An antibody Fv against an XRE family transcriptional regulator

The binder covered two helical stretches of an XRE family transcriptional regulator from Desulfobacterales, along with the loops at either end of the target chain. This surface held a hydrophobic patch bordered by charged side chains. All structures and binding effects here are computed estimates, and only experiments could confirm them.

Target sequence: MARAPENFAETVKEVRQQLGLSQEELAHELGVSFSTINRWENRKTVPFKLARRQFEAFCERMKEQGKLA

Starting Fv: VH: EVKLQESGGGLVQPGGSMKLSCVASGFTFSENSMSWVRQSPEKGLEWVAEIRSKSKNYATHYAESVKGKFIISRDDSKSRLYLQMNSLRAEDTGIYYCVLAESIFSGFDYWGQGTSVTVSS VL: DIQLTQSPAFMAASPGEKVTITCSVSSSIIRSFLHWYQQKSETSPKPWIYGSSNLDSGVPVRFSGSGSGTSYSLTISSMEAEDAATYYCQQLSQSPYTFGGGTKLEIK

Structure prediction before any mutation:
Amino acid sequence: MARAPENFAETVKEVRQQLGLSQEELAHELGVSFSTINRWENRKTVPFKLARRQFEAFCERMKEQGKLA
Amino acid sequence: EVKLQESGGGLVQPGGSMKLSCVASGFTFSENSMSWVRQSPEKGLEWVAEIRSKSKNYATHYAESVKGKFIISRDDSKSRLYLQMNSLRAEDTGIYYCVLAESIFSGFDYWGQGTSVTVSS
Amino acid sequence: DIQLTQSPAFMAASPGEKVTITCSVSSSIIRSFLHWYQQKSETSPKPWIYGSSNLDSGVPVRFSGSGSGTSYSLTISSMEAEDAATYYCQQLSQSPYTFGGGTKLEIK
Repeated sequence: MARAPENFAETVKEVRQQLGLSQEELAHELGVSFSTINRWENRKTVPFKLARRQFEAFCERMKEQGKLA
Repeated sequence: EVKLQESGGGLVQPGGSMKLSCVASGFTFSENSMSWVRQSPEKGLEWVAEIRSKSKNYATHYAESVKGKFIISRDDSKSRLYLQMNSLRAEDTGIYYCVLAESIFSGFDYWGQGTSVTVSS
Repeated sequence: DIQLTQSPAFMAASPGEKVTITCSVSSSIIRSFLHWYQQKSETSPKPWIYGSSNLDSGVPVRFSGSGSGTSYSLTISSMEAEDAATYYCQQLSQSPYTFGGGTKLEIK
């Protein structure tokens, strides 16, 4: 399987937990709905390419700020 | 198909300079950070430097061992990555790889074949 | 700097044996930043496992990866001759992006 992470749901949850965010707070940070985050973490949906890139860009900013390791 | 191809390596005397080049294709070069990684028997795999995309103001980061003597740069119009290496020493000997991570979660997904650098008196 | 320590440095296994290679990370990172590479002689490293547990394209399912925090592993459920190679772990959590020292795996 080319590059689609099998563990995207775990990645979202791990990032959110390290940042100390609720699903609602993460949704706010990304500009998406709470239900979107909930569906990602519960493997109900796989994000489209744009939503995935938005999440990755957020994570990149958090790394640059020293908040994500 | 992503392709990375390094060139410019060879034999150089201690104290000398050398500039490596990597030509890239098959992805949007200007939107991606790029790195150099080197490999030697003594130190194994060692990340050397990264240069970020234009949207990150081409920010650069270096391993401490090369800071102040190597300069990473890029030319987005030619899809080329460069490494200017100055004040070369024997410990800089190795195979130099151009590498790409497609996302912060993917590792270095693509590696060139490497170009060999030998610093020998 | 984050130091990665691989164990063992050298290992031999017979066909069919289970192989486990470990990577110890000096400070905790999220598992999404821990990656594995396979390298055979005279070639560049190949992406093998990314984000601690995701198999890269074309990697046989007998390979698996696991771990979190400071302790990670790569497992081959049943060794095959083609699995003889050197395996490296790497962290992309913090610059400088460090690699483990490698585990050279040979077939008996």

Binder residues are marked HC (heavy chain) or LC (light chain) and numbered sequentially along each chain. Unmarked residues belong to the target.

At the start, HC Ile104 and HC Phe105 in CDR-H3 covered the patch around Val15, Phe55 and Cys59. CDR-H2 formed salt bridges with Glu60 and Glu64. CDR-L1 reached from Thr11 to the C-terminal Ala69, while CDR-L2 lay along the N-terminal loop. Each step mutated the current lead, initially this Fv, and was compared with it.

Step 1 changed LC serine 93 to alanine and LC glutamine 94 to arginine, and predicted binding improved. In CDR-L3, LC Ala93 packed against Ala69 in place of the serine's backbone hydrogen bond to Lys63, and LC Ile29 also met Ala69. LC Arg94, like the glutamine, only grazed it. Nonpolar packing there may have helped, though neither mutation was tested alone. Both entered the current lead.

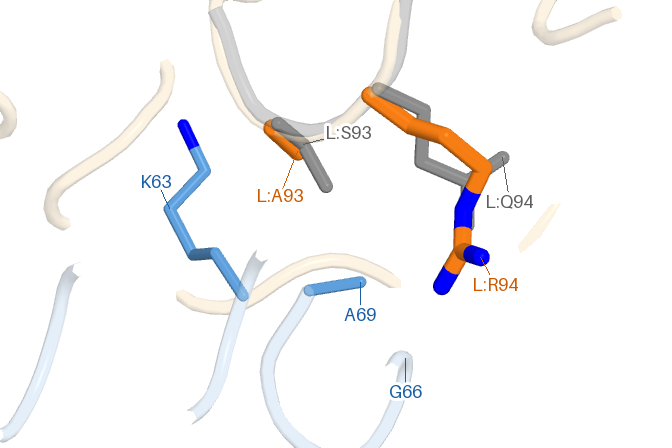
LC Ala93 and LC Arg94 near Lys63, Gly66 and Ala69, with old side chains gray, new ones orange and target residues blue. Dashes in these pictures mark polar contacts in a single prediction; some don't hold up in repeat predictions, and the text doesn't count them.

Step 2 took HC isoleucine 104 to tyrosine and LC isoleucine 30 to leucine. The predicted effect was strongly negative. LC Leu30 added contacts with Val15 and Leu68, but HC Tyr104 left Cys59 for Lys63, and HC Phe105 lost Phe55. The bulky ring may have disturbed the hydrophobic patch, although the leucine could share the blame.

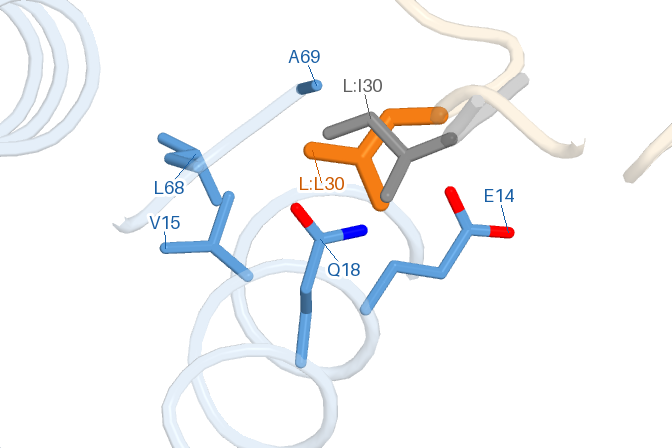
LC isoleucine 30 to leucine, with Glu14, Val15, Gln18, Leu68 and Ala69.

Step 3, HC aspartate 109 to asparagine with LC isoleucine 29 to valine, left predicted binding unchanged. The neutral amide gave up a salt bridge to Arg3, and the shorter valine scarcely reached Ala69. Both contacts seemed dispensable, and the current lead stayed.

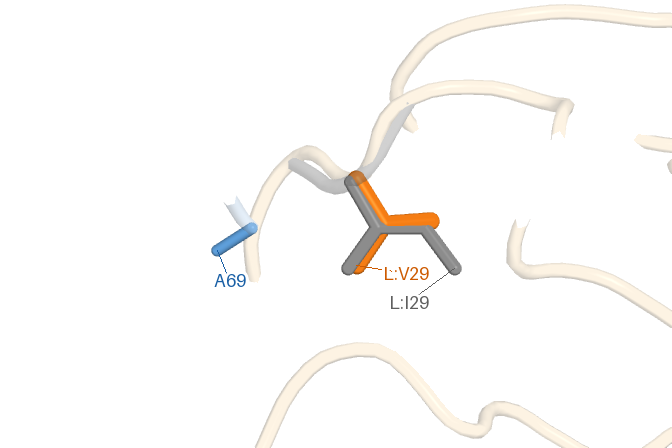
LC isoleucine 29 to valine, beside Ala69.

Step 4 changed LC arginine 31 to serine and LC tyrosine 50 to tryptophan, with a positive predicted effect. LC Ser31 replaced a salt bridge to Glu14 with side-chain and backbone hydrogen bonds. Its neighbours gained packing, LC Ile30 on Val15 and Leu68 and LC Ser32 on Thr11, so the smaller residue may have let CDR-L1 settle closer. LC Trp50, in the framework, stayed on Pro5 but lost the tyrosine's hydrogen bonds to the target backbone. The pair was carried forward.

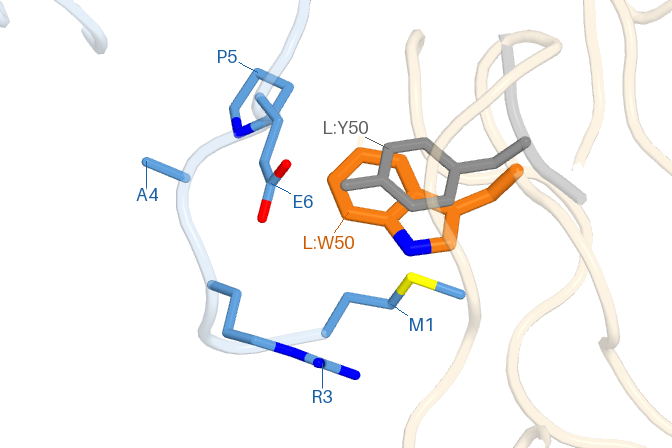
LC tyrosine 50 to tryptophan, with Met1, Arg3, Ala4, Pro5 and Glu6.

In step 5, HC aspartate 109 to asparagine and LC tryptophan 50 to tyrosine made no appreciable difference to predicted binding. Either ring packed on Pro5, and neither residue at HC 109 held the target firmly here. This hinted that LC Ser31 mattered more in step 4. The current lead kept its tryptophan and aspartate.

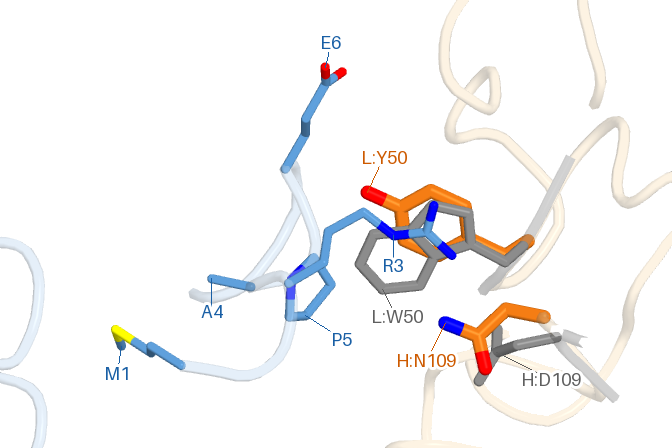
LC tryptophan 50 to tyrosine and HC aspartate 109 to asparagine, with the target from Met1 to Glu6.

Step 6 changed HC serine 103 to glycine, and predicted binding improved. The serine had only brushed Glu56, and the glycine made no lasting contact. Next door, however, HC Ile104 gained Glu56 and Lys63, while HC Arg52 lost its salt bridge to Glu60. Glycine's small size and backbone freedom probably helped CDR-H3 fit the helix. This variant became the current lead.

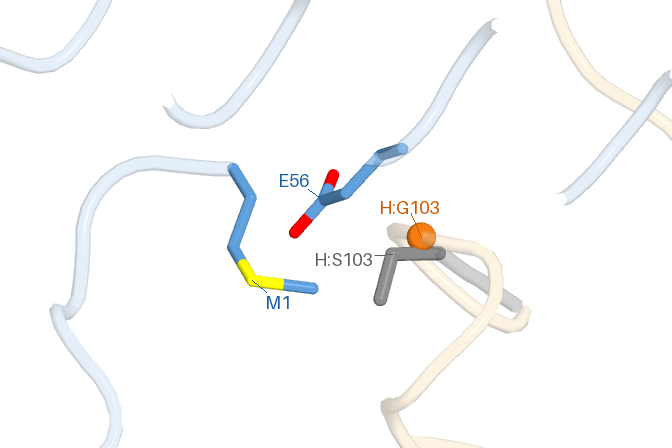
HC serine 103 to glycine, near Met1 and Glu56.

Step 7 took LC isoleucine 29 to tyrosine and LC phenylalanine 33 to arginine, and predicted binding fell sharply. The binder could not be placed reliably, so its new contacts were unknown. LC Phe33 had rested on Lys63 and Ala69, and a positive charge beside that lysine was one plausible problem.

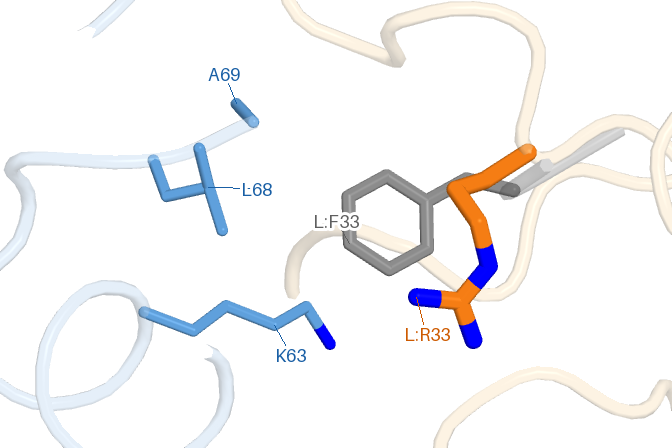
LC phenylalanine 33 to arginine, overlaid on the earlier pose, with Lys63, Leu68 and Ala69.

For step 8, HC arginine 52 to lysine with LC glycine 51 to histidine, the predicted effect was strongly negative. The lysine retained the charge but lost the salt bridge to Glu64, perhaps for lack of arginine's reach. The histidine added contacts with Pro5, Asn7 and Thr11, yet may have crowded them. Either mutation could have contributed.

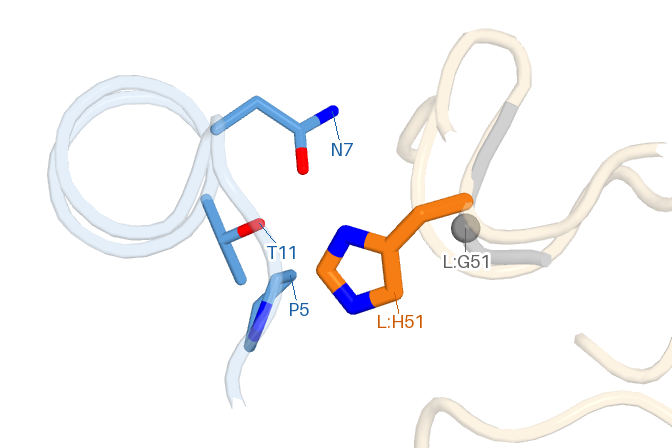
LC glycine 51 to histidine, among Pro5, Asn7 and Thr11.

Step 9 changed LC glycine 51 to asparagine alone, and predicted binding was reduced. The amide added a hydrogen bond to Asn7, but LC Ser32 no longer packed on Thr11. A side chain here apparently cost more in fit than it earned in bonding.

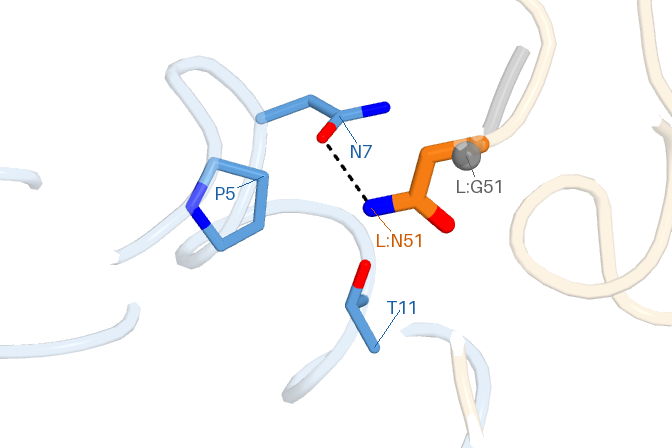
LC glycine 51 to asparagine, with Pro5, Asn7 and Thr11.

In step 10, LC phenylalanine 33 to isoleucine greatly reduced predicted binding. The isoleucine lost Lys63 and hardly touched Ala69. Being hydrophobic was apparently not enough, and the ring's length and flat face were probably needed to span both residues.

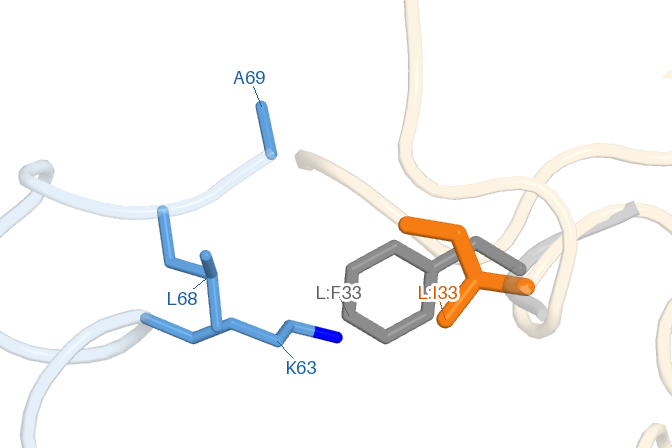
LC phenylalanine 33 to isoleucine, facing Lys63, Leu68 and Ala69.

Step 11, HC phenylalanine 105 to tyrosine, had a large negative predicted effect. The ring kept Thr11, Phe55 and Glu56 but traded Cys59 for Pro5, and new contacts between HC Glu102 and Met1 did not compensate. A hydroxyl is costly to bury without a partner, and it may have displaced the ring.

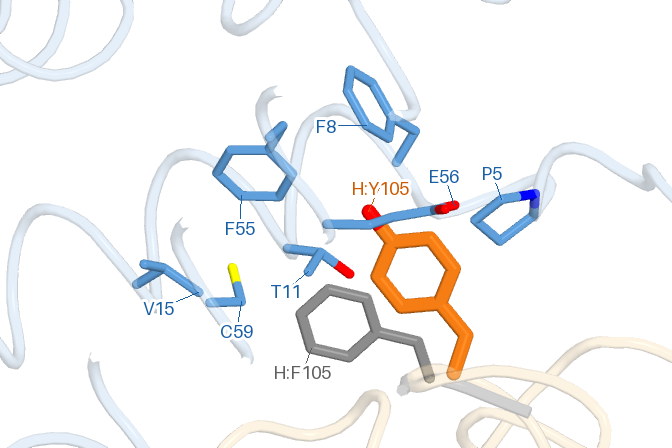
HC phenylalanine 105 to tyrosine, with Pro5, Phe8, Thr11, Val15, Phe55, Glu56 and Cys59.

Step 12 changed HC glycine 103 to arginine and LC serine 32 to asparagine. Predicted binding was much reduced, and no dependable pose emerged. The arginine may have undone the close fit that glycine allowed, but the change to LC Ser32, which had bonded to Thr11, could also have mattered.

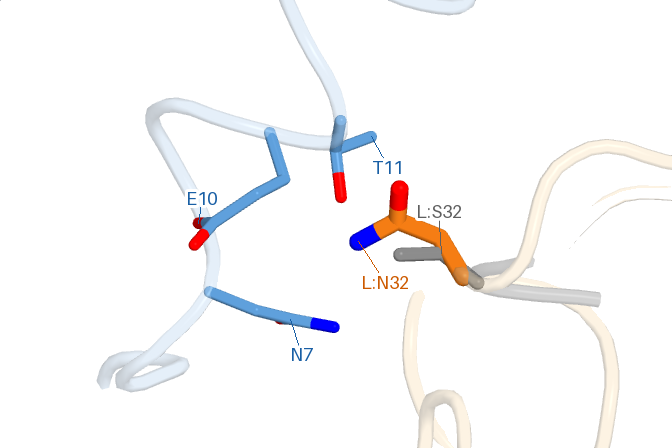
LC serine 32 to asparagine, superimposed on the earlier pose, with Asn7, Glu10 and Thr11.

With HC isoleucine 104 to arginine and HC phenylalanine 105 to histidine in step 13, predicted binding dropped steeply. The binder's position was again uncertain. Both original residues had packed on Glu56 and Cys59, and polar replacements probably suited the hydrophobic patch poorly despite the glutamates nearby.

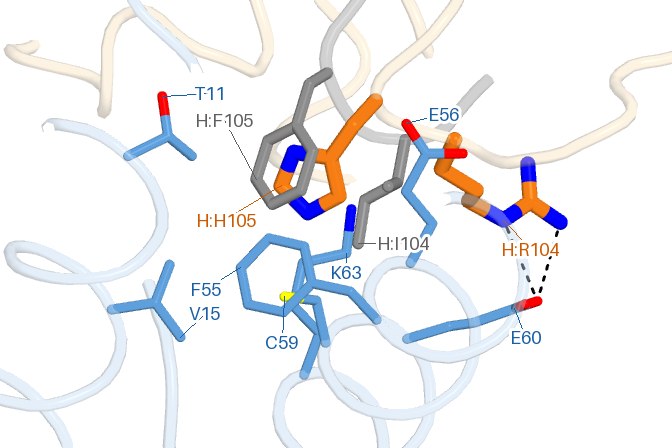
HC Arg104 and HC His105, with Thr11, Val15, Phe55, Glu56, Cys59, Glu60 and Lys63.

Step 14 took LC isoleucine 30 to valine and LC glycine 51 to arginine, and the predicted effect was negative. The valine kept its backbone hydrogen bond to Ala69 but fell short of Gln18 and Leu68. The arginine engaged Asn7, while LC Ser53 lost its bond to that residue. Thinner packing and crowding were both possible causes.

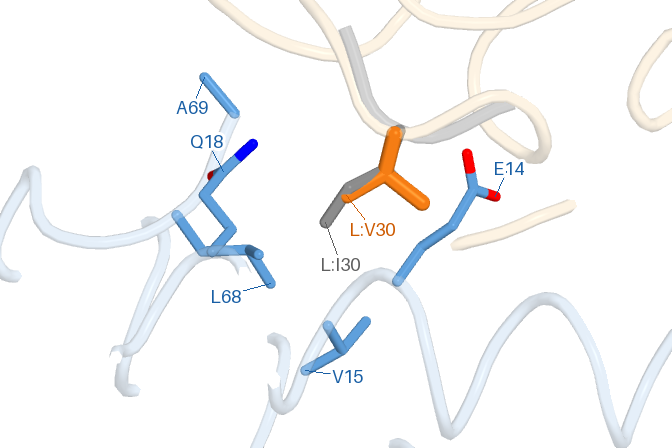
LC isoleucine 30 to valine, with Glu14, Val15, Gln18, Leu68 and Ala69.

Step 15 changed LC aspartate 56 to isoleucine, which reduced predicted binding. This CDR-L2 residue lost its salt bridge to Arg3, and the nonpolar replacement made only glancing contact. Set beside steps 3 and 5, this suggested that LC Asp56 was a more important partner for Arg3 than HC Asp109.

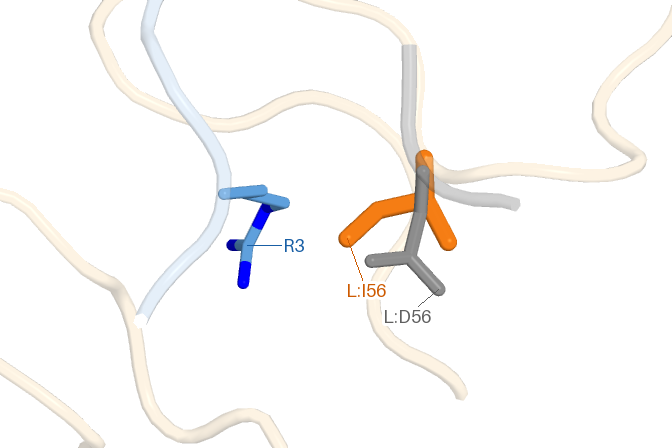
LC aspartate 56 to isoleucine, next to Arg3.

After LC leucine 92 to aspartate in step 16, predicted binding was unchanged. Both residues hydrogen-bonded to Lys63 through their backbone, which may explain why so different a side chain was tolerated. The leucine was retained.

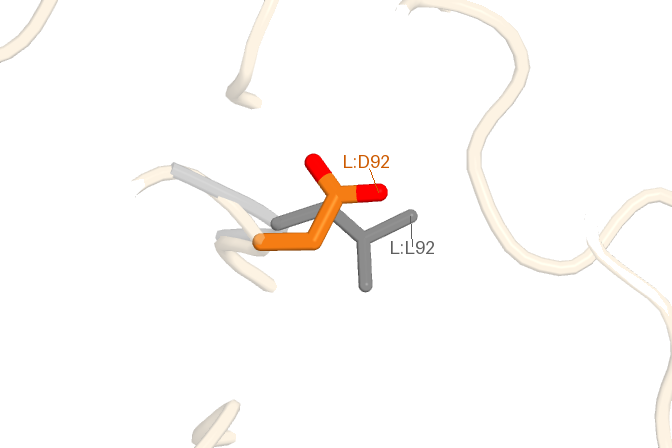
LC leucine 92 to aspartate, with no target residue near enough to draw.

Step 17 paired LC serine 31 to alanine with LC leucine 92 to phenylalanine, and predicted binding was reduced. Both backbone hydrogen bonds survived, but the alanine lacked the hydroxyl that had bonded to Glu14. That loss was the likelier cause, though the phenylalanine was not tested separately.

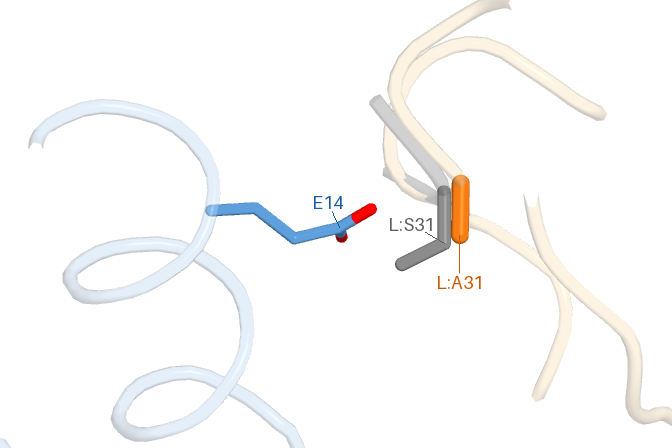
LC serine 31 to alanine, beside Glu14.

Step 18 changed HC aspartate 109 to serine and LC serine 32 to methionine, with a neutral predicted effect. A salt bridge to Arg3 and a hydrogen bond to Thr11 disappeared, while the methionine packed on Pro5 and Thr11. That packing may have offset the losses. Neither mutation was kept.

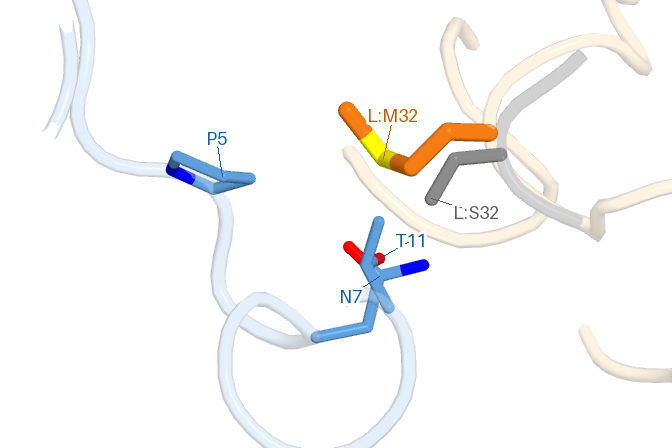
LC serine 32 to methionine, with Pro5, Asn7 and Thr11.

The best design overall was the lead from step 6, carrying HC Gly103, LC Ser31, LC Trp50, LC Ala93 and LC Arg94. Its interface was modelled with confidence, and its predicted binding was much improved over the start.

Final Fv: VH: EVKLQESGGGLVQPGGSMKLSCVASGFTFSENSMSWVRQSPEKGLEWVAEIRSKSKNYATHYAESVKGKFIISRDDSKSRLYLQMNSLRAEDTGIYYCVLAEGIFSGFDYWGQGTSVTVSS VL: DIQLTQSPAFMAASPGEKVTITCSVSSSIISSFLHWYQQKSETSPKPWIWGSSNLDSGVPVRFSGSGSGTSYSLTISSMEAEDAATYYCQQLARSPYTFGGGTKLEIK

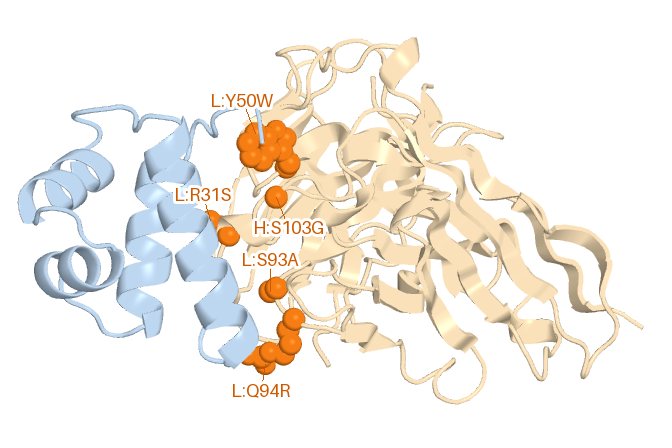
The final complex, with the target pale blue, the binder pale orange and the mutated side chains as orange spheres.

On this target, the predictions favored closely fitted nonpolar side chains at the core of the interface. The clearest cases were HC Phe105 on the Phe55 and Cys59 patch and LC Phe33 across Lys63 and Ala69. Isoleucine also seemed to suit HC 104 and LC 30, though these were only changed in pairs. Small residues were favored nearby: glycine at HC 103 and LC 51, and probably serine at LC 31 for its bond to Glu14.

At the rim, the predictions supported aspartate at LC 56 opposite Arg3 and, less certainly, arginine at HC 52 opposite Glu64. HC 109 tolerated losing its charge, and LC 50 accepted either tyrosine or tryptophan. The changes to avoid were polar groups in the hydrophobic patch, loss of the ring at LC 33, and added bulk at LC 51, even when it brought new hydrogen bonds.